Fitting an antibody to ribosomal protein uS15

The surface this antibody covers is mostly helical, with leucine side chains lying among positively charged arginines. It belongs to uS15, a protein of the small ribosomal subunit from Methylacidiphilum infernorum. All structures and binding outcomes here are computed predictions, not measurements.

Target: MEVETDKKKLIESFRLHEKDTGSAVVQVALLTQKIKRLTAHLQNNRKDHSSRRGLLRMVNRRRKLLEYLNRTEPEKYREMLSRLSLRK

Starting antibody Fv: VH: QITLKESGPTLVKPTQTLTLTCSFSGFSLSDPEISVGWIRQPPGKALEWLALIASNDEKLHTTSLKTRLTISKDTSKNQVVLTMTNMDPVDTATYYCARLLGVVLGEEGEIDIWGQGTTVTVSS VL: ELVLTQPPSVSAAPGQKVTISCSGSSSDFAEYLVSWYQQLPGTAPKLLIYDNNKRPSGIPDRFSGSKSGTSATLGITGLQTGDEADYYCGTWDVIAQQYVFGGGTELTVL

Backbone model:
């Protein structure tokens, strides 16, 4: 399956709930996909320091968004953790 | 009120497989923010993290011991089990079960509750 | 893989202040969240500081944490003889996907 097709499916799943592509929920979902891809890349490209810094900033950004969701919409926060399988 | 307790053999012969059980109470592994893991400490030496298992059954292992470690959970018994193959005298250590907070890639955080530890000696 | 380096020992008199450093081997360390653990003699480790500078409930405010660039620091003021322990920094290595501890620092209160 193409990465672009997976991204569209992910965005549309969250849009039906939020009706907003820029919402915290959509941003967490998009960051999670980028983090997964970049983590896999770095397992075999550990000297790519620009990508390492980028990965860490995305992880920190996602953490801030998740903390916001936990504070403001705790039920959606729990659902999102389940739906995204955020480990790995 | 949150407790973790390690159990298993205290003496193991070289080449044998070690199986340690962590029995815990006061929390649930169904909580997506919680992982249970294992840390060891050889006598007089530093702490070394070994493995964790998350509520969604994701498992992570320290790179240097990955091929020797297996971690699993038994949700009906509130237990986590660590298996370590091909034991050697250098593996003599105190083994701790512990709770980790953090559920997402790159968000494993602190080890907030530790068991008392169980000492395992590897000797013929 | 990220390596965390701590001084092997520090000492100070009761009532004094001490700091314990934790240096990361990679510039990536600047983006990590550091925890500190106290291990009293013969006991399991105990969480002192998480998220660089936060104290869990029950930890007195004379324990503090900070982080600047490639170094994290544990500060202890008003030293007591009961603070004699080993102190470890730790963090989650996002790149290697494993938890990493420093080598530990033995605090002696003279």
């Amino acid at each position: 399956m193409e990465v672009e097709t997976d991204k569209k499916k992910l965005i549309e799943s969250f849009r039906l709930h939020e009706k907003d592509t820029g919402s915290a929920v959509v941003q967490v979902a998009l960051l999670t996909q980028k983090i997964k891809r970049l983590t896999a890349h770095l397992q075999n490209n550990r000297k790519d320091h620009s990508s390492r810094r980028g990965l860490l900033r995305m992880v920190n950004r996602r953490r801030k968004l998740l903390e916001y969701l936990n504070r403001t919409e705790p039920e959606k926060y729990r659902e999102m953790l389940s739906r995204l399988s955020l480990r790995k | 009120q949150i407790t973790l307790k390690e159990s298993g053999p205290t003496l193991v012969k070289p080449t044998q497989t070690l199986t340690l059980t962590c029995s815990f109470s006061g929390f649930s592994l169904s909580d997506p923010e919680i992982s249970v893991g294992w840390i060891r400490q050889p006598p007089g030496k530093a702490l070394e993290w070994l493995a964790l298992i998350a509520s969604n059954d994701e498992k992570l292992h320290t790179t240097s011991l990955k091929t020797r470690l297996t971690i699993s959970k038994d949700t009906s018994k509130n237990q986590v089990v660590l298996t370590m193959t091909n034991m050697d005298p250098v593996d003599t250590a105190t083994y701790y079960c512990a709770r980790l907070l953090g559920v997402v890639l790159g968000e494993e955080g602190e080890i907030d509750i530790w068991g008392q530890g169980t000492t395992v000696t590897v000797s013929s | 893989e990220l390596v965390l380096t701590q001084p092997p020992s520090v000492s100070a008199a009761p009532g004094q202040k001490v700091t314990i450093s934790c240096s990361g081997s990679s510039s990536d360390f600047a983006e990590y969240l550091v925890s500190w653990y106290q291990q009293l003699p013969g006991t399991a480790p105990k969480l002192l500081i998480y998220d660089n500078n936060k104290r869990p409930s029950g930890i007195p405010d004379r324990f503090s944490g900070s982080k600047s660039g490639t170094s994290a620091t544990l500060g202890i003021t008003g030293l007591q003889t009961g603070d004699e322990a080993d102190y470890y920094c730790g963090t989650w290595d996002v790149i290697a996907q494993q938890y990493v501890f420093g080598g530990g620092t033995e605090l002696t209160v003279l």

H: and L: mark the antibody's heavy and light chains, and unprefixed residues belong to the target. Numbering is sequential along each chain. Each step mutates the template, the best design so far.

The H:Val103→Trp + H:Val104→Trp + L:Asp51→Trp variant is predicted to bind about as strongly as the starting design, which remains the template. In CDR-H3, H:Trp104 trades Leu86 for Leu81, Leu84 and Ser85, while H:Trp103 finds no lasting partner. L:Trp51 reaches Glu67, but the added bulk brings no clear net benefit.

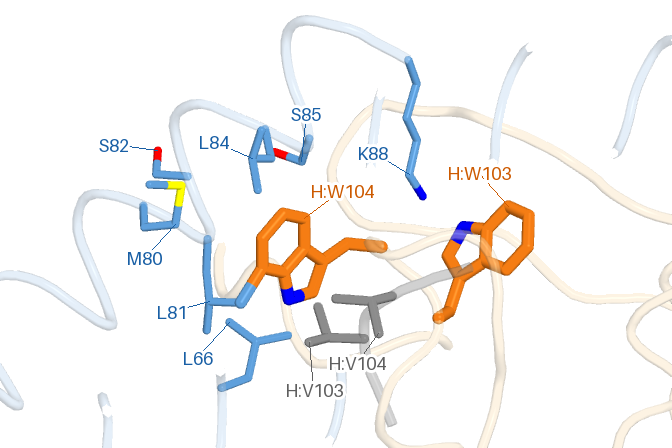
H:Val103→Trp + H:Val104→Trp near Leu81, Leu84 and Ser85, with old side chains gray, new ones orange and target residues blue. These views use one predicted model apiece and draw its polar contacts as dashes; some don't hold up in repeat predictions, and the text doesn't count them.

If H:Glu33→Ile + H:Val103→Asp + L:Leu33→Asp + L:Val94→Tyr goes ahead, the template is expected to remain the far better binder. The variant has no reliable placement on the target. It gives up the H:Glu33 hydrogen bond to Tyr77 and alters the light-chain side chains lying against Arg63 and Leu56, any of which could matter.

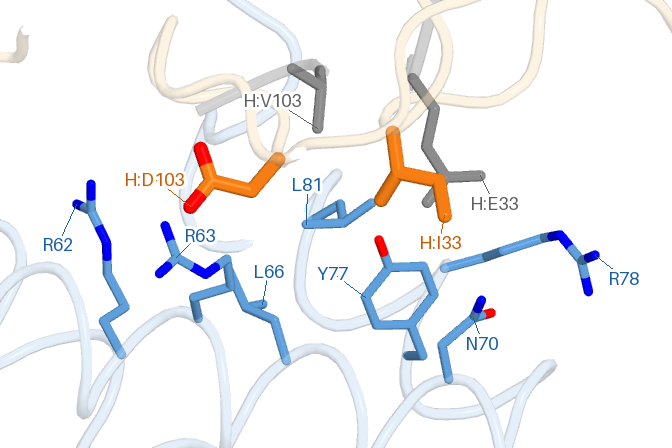
H:Glu33→Ile + H:Val103→Asp, shown with Tyr77, Arg78 and Leu81.

L:Ile95→Asp modifies CDR-L3, and predicted affinity falls sharply. The isoleucine rests against Arg52, so aspartate might seem a natural salt-bridge partner, yet no convincing complex forms. Arginine also has a hydrocarbon stem, and nonpolar contact with it may count for more here than charge.

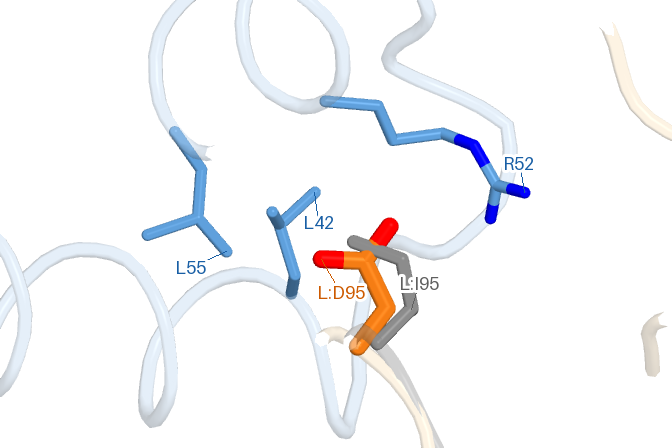
L:Ile95→Asp, overlaid on the template's pose beside Leu42, Arg52 and Leu55.

The H:Glu108→Gln variant is predicted to bind more strongly and becomes the template. This CDR-H3 residue loses its salt bridge to Arg87 and now only grazes Asn60 and Arg63. The antibody shifts: H:Val104 leaves Leu86, H:Glu33 meets Leu81, and H:Asn56 hydrogen-bonds to the Ser85 backbone. The gain plausibly comes from this repositioning.

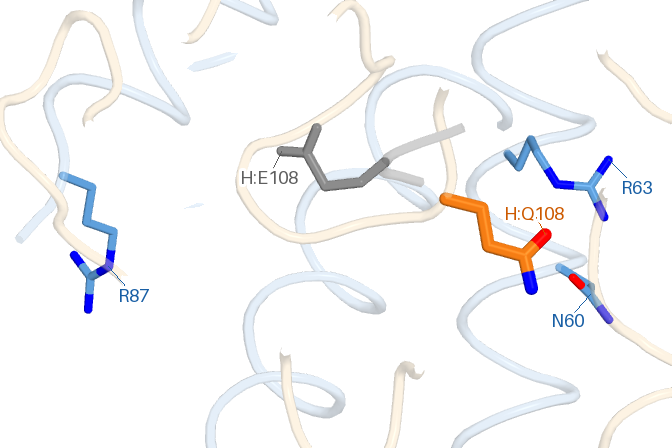
H:Glu108→Gln, shown with Asn60, Arg63 and Arg87.

If L:Ile95→Gln is made, the template is expected to bind far better than the variant, which has no dependable pose. Glutamine is neutral, so aspartate's charge cannot be the whole problem at this position. Both results suggest that the spot beside Arg52 needs a hydrophobic side chain.

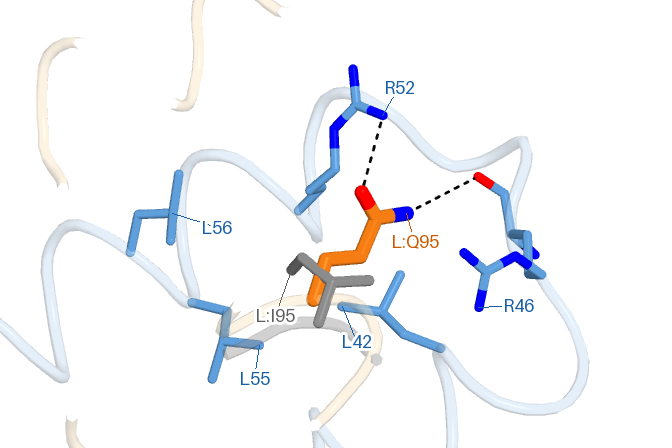
L:Ile95→Gln, shown with Leu42, Arg52 and Leu55.

With L:Ser27→Gln + L:Val94→Trp + L:Ile95→Asp, modelled affinity drops steeply, and the binding mode becomes uncertain. L:Ser27 only brushes Arg53, whereas L:Val94 sits against Leu55 and Leu56, where tryptophan may be too large. The aspartate, already damaging alone, could be enough to explain the loss.

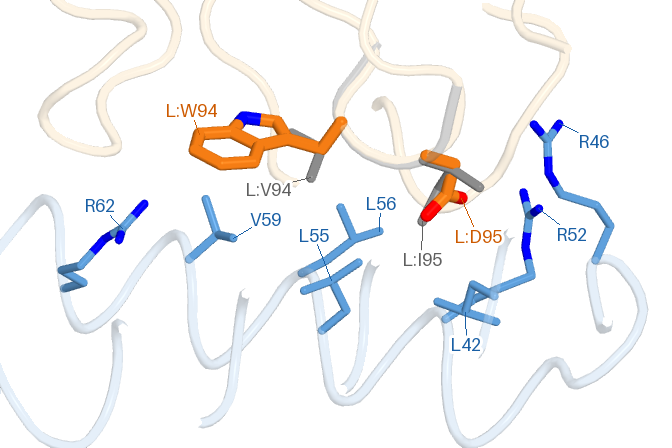
L:Val94→Trp + L:Ile95→Asp, overlaid on the template's pose near Arg52, Leu55 and Leu56.

The H:Pro32→Gln + H:Glu33→Phe + L:Ile95→Glu + L:Ala96→Trp variant is predicted to bind far less strongly and cannot be placed with confidence. In the template, the two CDR-H1 residues cover Tyr77, Leu81 and Ser82, while L:Ala96 skims Arg46. Another polar replacement for L:Ile95 is a likely culprit, though it is not isolated.

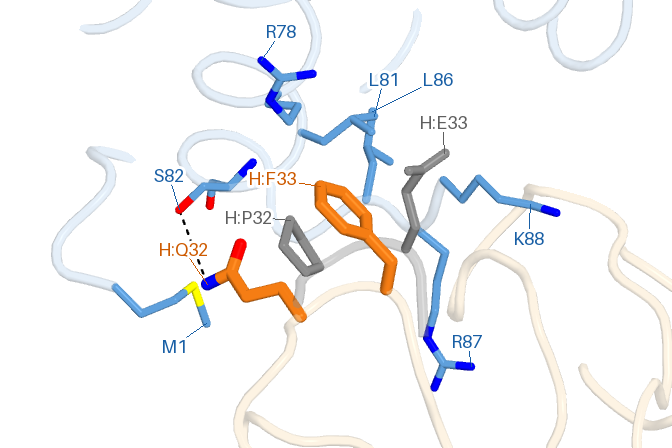
H:Pro32→Gln + H:Glu33→Phe, shown with Arg78, Leu81 and Ser82.

If H:Leu60→Tyr + H:Leu101→Phe + H:Gly102→Arg + H:Glu107→His goes ahead, the template is predicted to be outperformed, so all four mutations are carried forward. H:His107 replaces a salt bridge to Arg62 with a hydrogen bond and adds contact with Val59. Nearby, H:Val104 settles against Leu66 and H:Leu105 against Arg62. H:Arg102 hardly reaches Glu67, and the other two new residues make no steady contact. Closer CDR-H3 packing may explain the gain, but the credit belongs to the group.

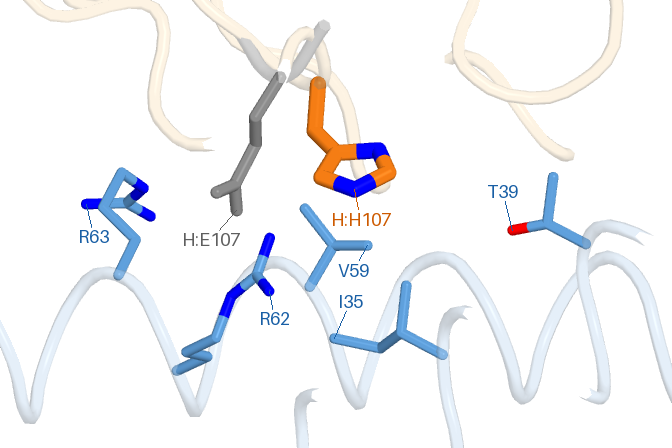
H:Glu107→His, shown with Val59 and Arg62.

H:Asn56→Asp + H:Leu105→Ile + L:Val94→Lys alters three loops, and computed affinity plunges, leaving no trustworthy pose. In the template, H:Asn56 lies against Ser85 and Lys88, and H:Leu105 against Arg62 and Leu84. The new lysine is one suspect, since it puts a charge where valine meets Leu55 and Leu56.

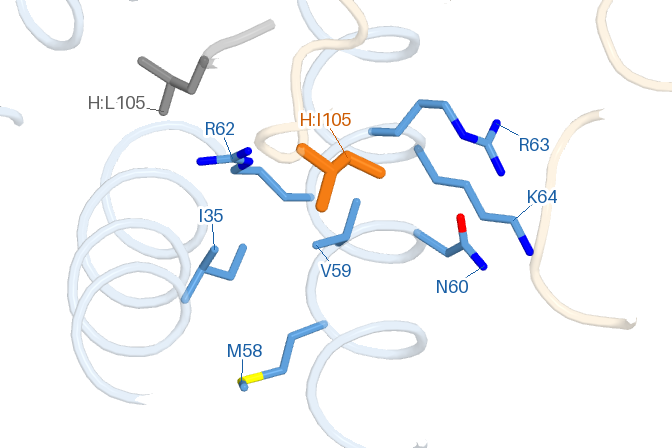
H:Leu105→Ile, overlaid on the template's pose near Val59, Arg62 and Arg63.

The H:Asn56→Asp + L:Asp28→Trp + L:Leu33→Gln variant is expected to bind much less strongly. L:Trp28 spreads over Arg52, Arg53 and Leu56 but sacrifices the salt bridge to Arg52. H:Asp56 loosens from Ser85 and Lys88, as does L:Gln33 from Arg63. The broad ring apparently cannot repay those losses.

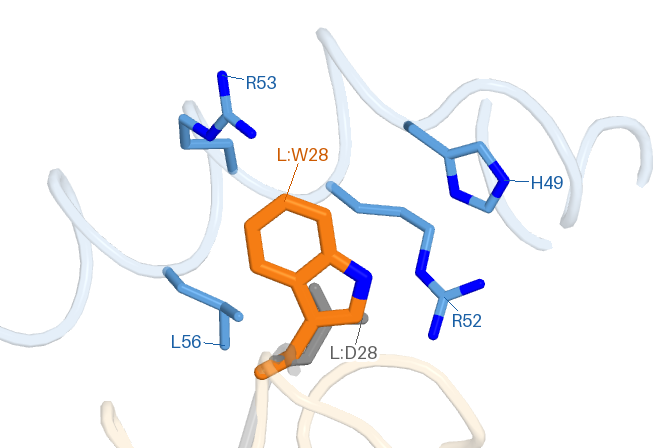
L:Asp28→Trp, shown with Arg52, Arg53 and Leu56.

If L:Glu31→Lys is introduced, the template stays far ahead in predicted binding. This CDR-L1 glutamate forms salt bridges with Arg53 and Arg57. Reversing its charge probably turns attraction into repulsion, and no credible complex emerges.

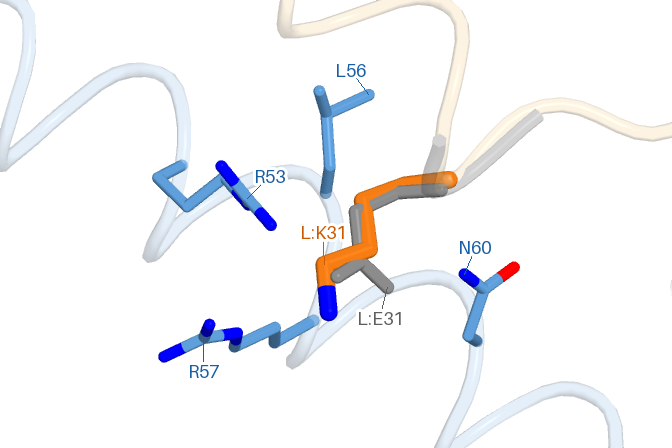
L:Glu31→Lys, overlaid on the template's pose beside Arg53 and Arg57.

Through H:Gly106→Ile + H:His107→Leu + L:Ser26→Trp, predicted affinity rises, and the variant becomes the template. Where glycine has no steady contact, H:Ile106 lies against Arg63 and Leu66 and makes a backbone hydrogen bond to Arg62. H:Leu107 keeps Val59 but drops histidine's hydrogen bond. L:Trp26 covers His49 and Arg52, where serine only grazes the arginine.

New hydrogen bonds also link H:Arg102 to Tyr77, the H:Leu105 backbone to Arg62 and H:Gln108 to Arg63, although some packing is lost elsewhere. Together, the three mutations probably help by burying more nonpolar surface.

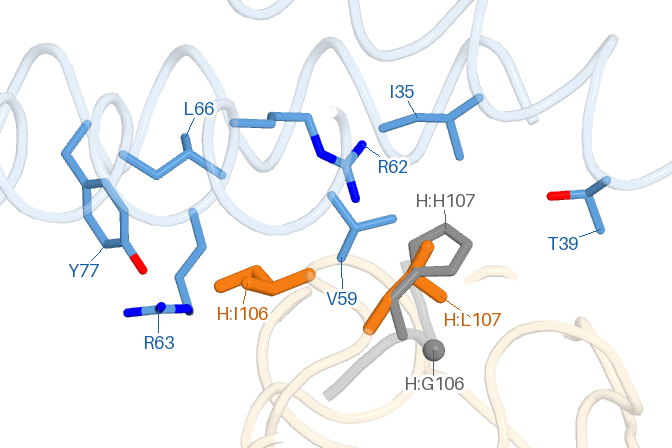
H:Gly106→Ile + H:His107→Leu, shown with Val59, Arg62, Arg63 and Leu66.

The H:Glu33→Ala + H:Arg102→Phe + L:Leu33→Asn variant is predicted to bind far more weakly. Both heavy-chain positions disengage, removing two hydrogen bonds to Tyr77 and a salt bridge to Arg78 that nonpolar side chains cannot supply. L:Asn33 also retains little of leucine's contact with Arg63.

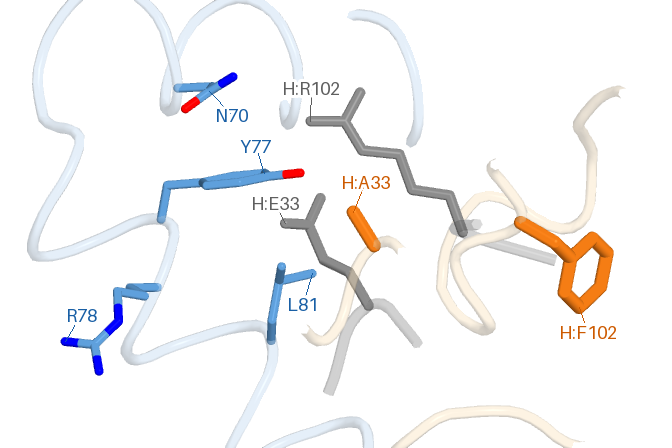
H:Glu33→Ala + H:Arg102→Phe, shown with Tyr77, Arg78 and Leu81.

If H:Asp31→Ile + H:Ser55→Arg + L:Glu31→Ala goes ahead, the template is expected to remain the better binder. H:Ile31 forfeits a salt bridge to Arg78. L:Ala31 keeps the Leu56 contact and the backbone hydrogen bond to Asn60 but loses the side-chain one. Firmer contact between H:Arg55 and Ser85 seems too little compensation.

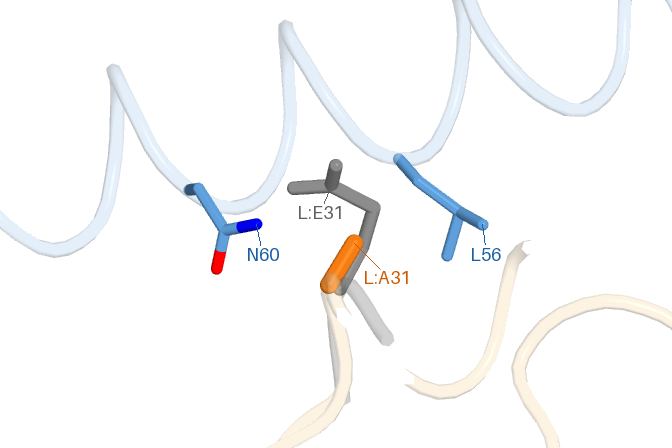
L:Glu31→Ala, shown with Leu56 and Asn60.

With H:Leu107→Arg + L:Asp28→Asn + L:Leu33→Thr, modelled affinity falls a long way. H:Arg107 reaches Ile35 and hydrogen-bonds to Thr39, but brings its positive charge close to Arg62. L:Asn28 loses the Arg52 salt bridge, and L:Thr33 scarcely meets Arg63. Poorer charge matching may outweigh the added contacts.

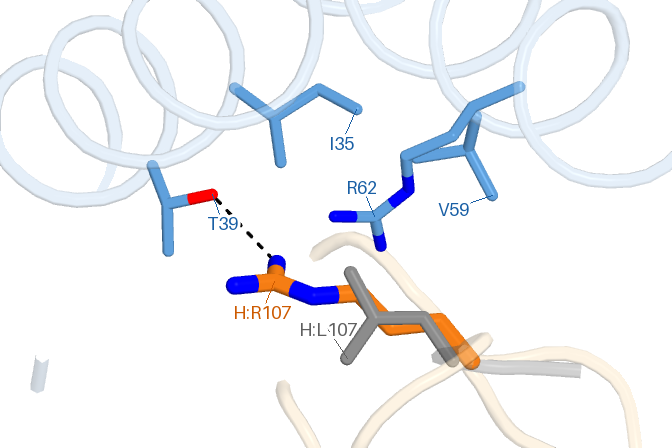
H:Leu107→Arg, shown with Ile35, Thr39, Val59 and Arg62.

The L:Glu31→Asp + L:Tyr32→Asn + L:Leu33→Asp variant is predicted to bind less strongly. L:Asp33 gains a salt bridge to Arg63, but the shorter L:Asp31 loses the side-chain hydrogen bond to Asn60, and L:Asn32 largely lets go of Leu56. An extra charge pair appears not to make up for the looser fit.

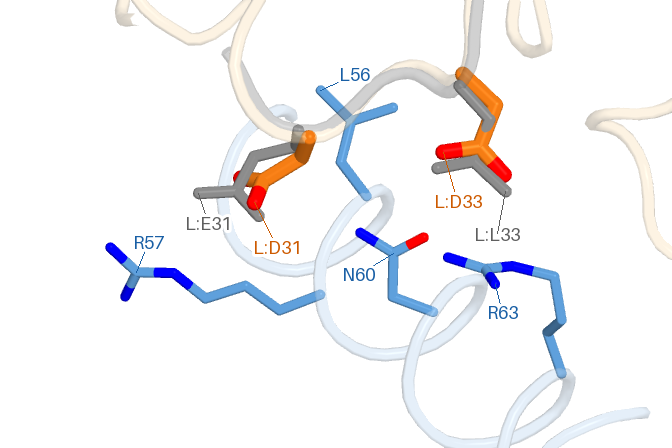
L:Glu31→Asp + L:Leu33→Asp, shown with Leu56, Asn60 and Arg63.

If H:Pro32→Ser + H:Glu58→Gln + L:Val94→Tyr is made, the template is expected to be much the stronger binder. H:Ser32 keeps only a light touch on Leu81, and H:Gln58 leaves Lys88. L:Tyr94 exchanges Leu55 for Val59, while H:Gln108 loses its hold on Val59 and Asn60, suggesting that the larger ring crowds CDR-H3.

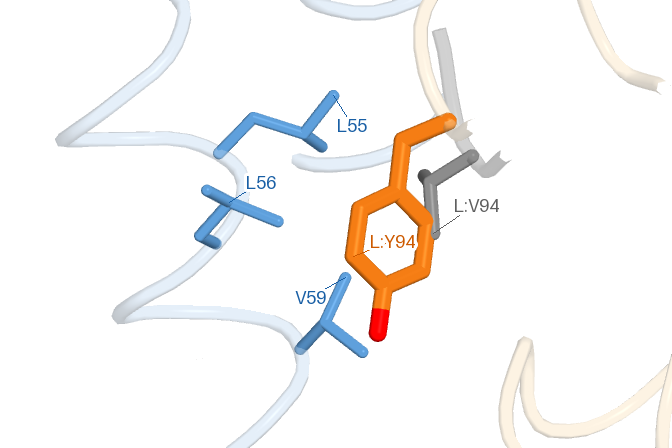
L:Val94→Tyr, shown with Leu55, Leu56 and Val59.

The best design overall carries H:Leu60→Tyr + H:Leu101→Phe + H:Gly102→Arg + H:Gly106→Ile + H:Glu107→Leu + H:Glu108→Gln + L:Ser26→Trp. Its interface is modelled with confidence, and it is predicted to bind far better than the starting antibody.

Final sequence: VH: QITLKESGPTLVKPTQTLTLTCSFSGFSLSDPEISVGWIRQPPGKALEWLALIASNDEKYHTTSLKTRLTISKDTSKNQVVLTMTNMDPVDTATYYCARLFRVVLILQGEIDIWGQGTTVTVSS VL: ELVLTQPPSVSAAPGQKVTISCSGSWSDFAEYLVSWYQQLPGTAPKLLIYDNNKRPSGIPDRFSGSKSGTSATLGITGLQTGDEADYYCGTWDVIAQQYVFGGGTELTVL

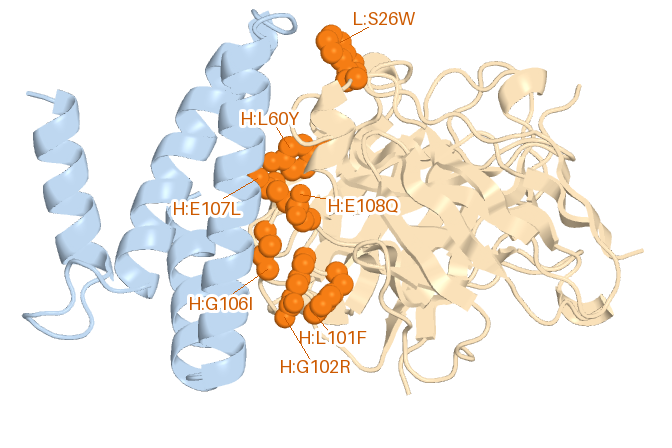
The final complex, with uS15 pale blue, the antibody pale orange and side chains that differ from the start as orange spheres.

On this target, the predictions favor hydrophobic packing supported by well-placed polar partners. In CDR-H3, that means aliphatic side chains at H:105 to H:107, facing Val59, Arg63, Leu66, Leu81 and Leu84, and neutral glutamine over glutamate at H:108. In the light chain, the clearest preference is for isoleucine at L:95, against Leu42 and Arg52. Combined mutations also point to compact valine at L:94, leucine at L:33, and aromatic rings at L:26 and L:32.

The favored designs keep acidic residues at L:28 for Arg52, at H:31 and H:33 for Arg78, and at L:31 beside Asn60, with H:Glu33 and H:Arg102 hydrogen-bonding to Tyr77. The predictions argue against polar residues at L:95 and positive charge at L:31 and, less directly, against bulk or charge at L:94 and arginine at H:107. Even on a surface so rich in arginine, they do not reward trading a snug hydrophobic contact for an acid.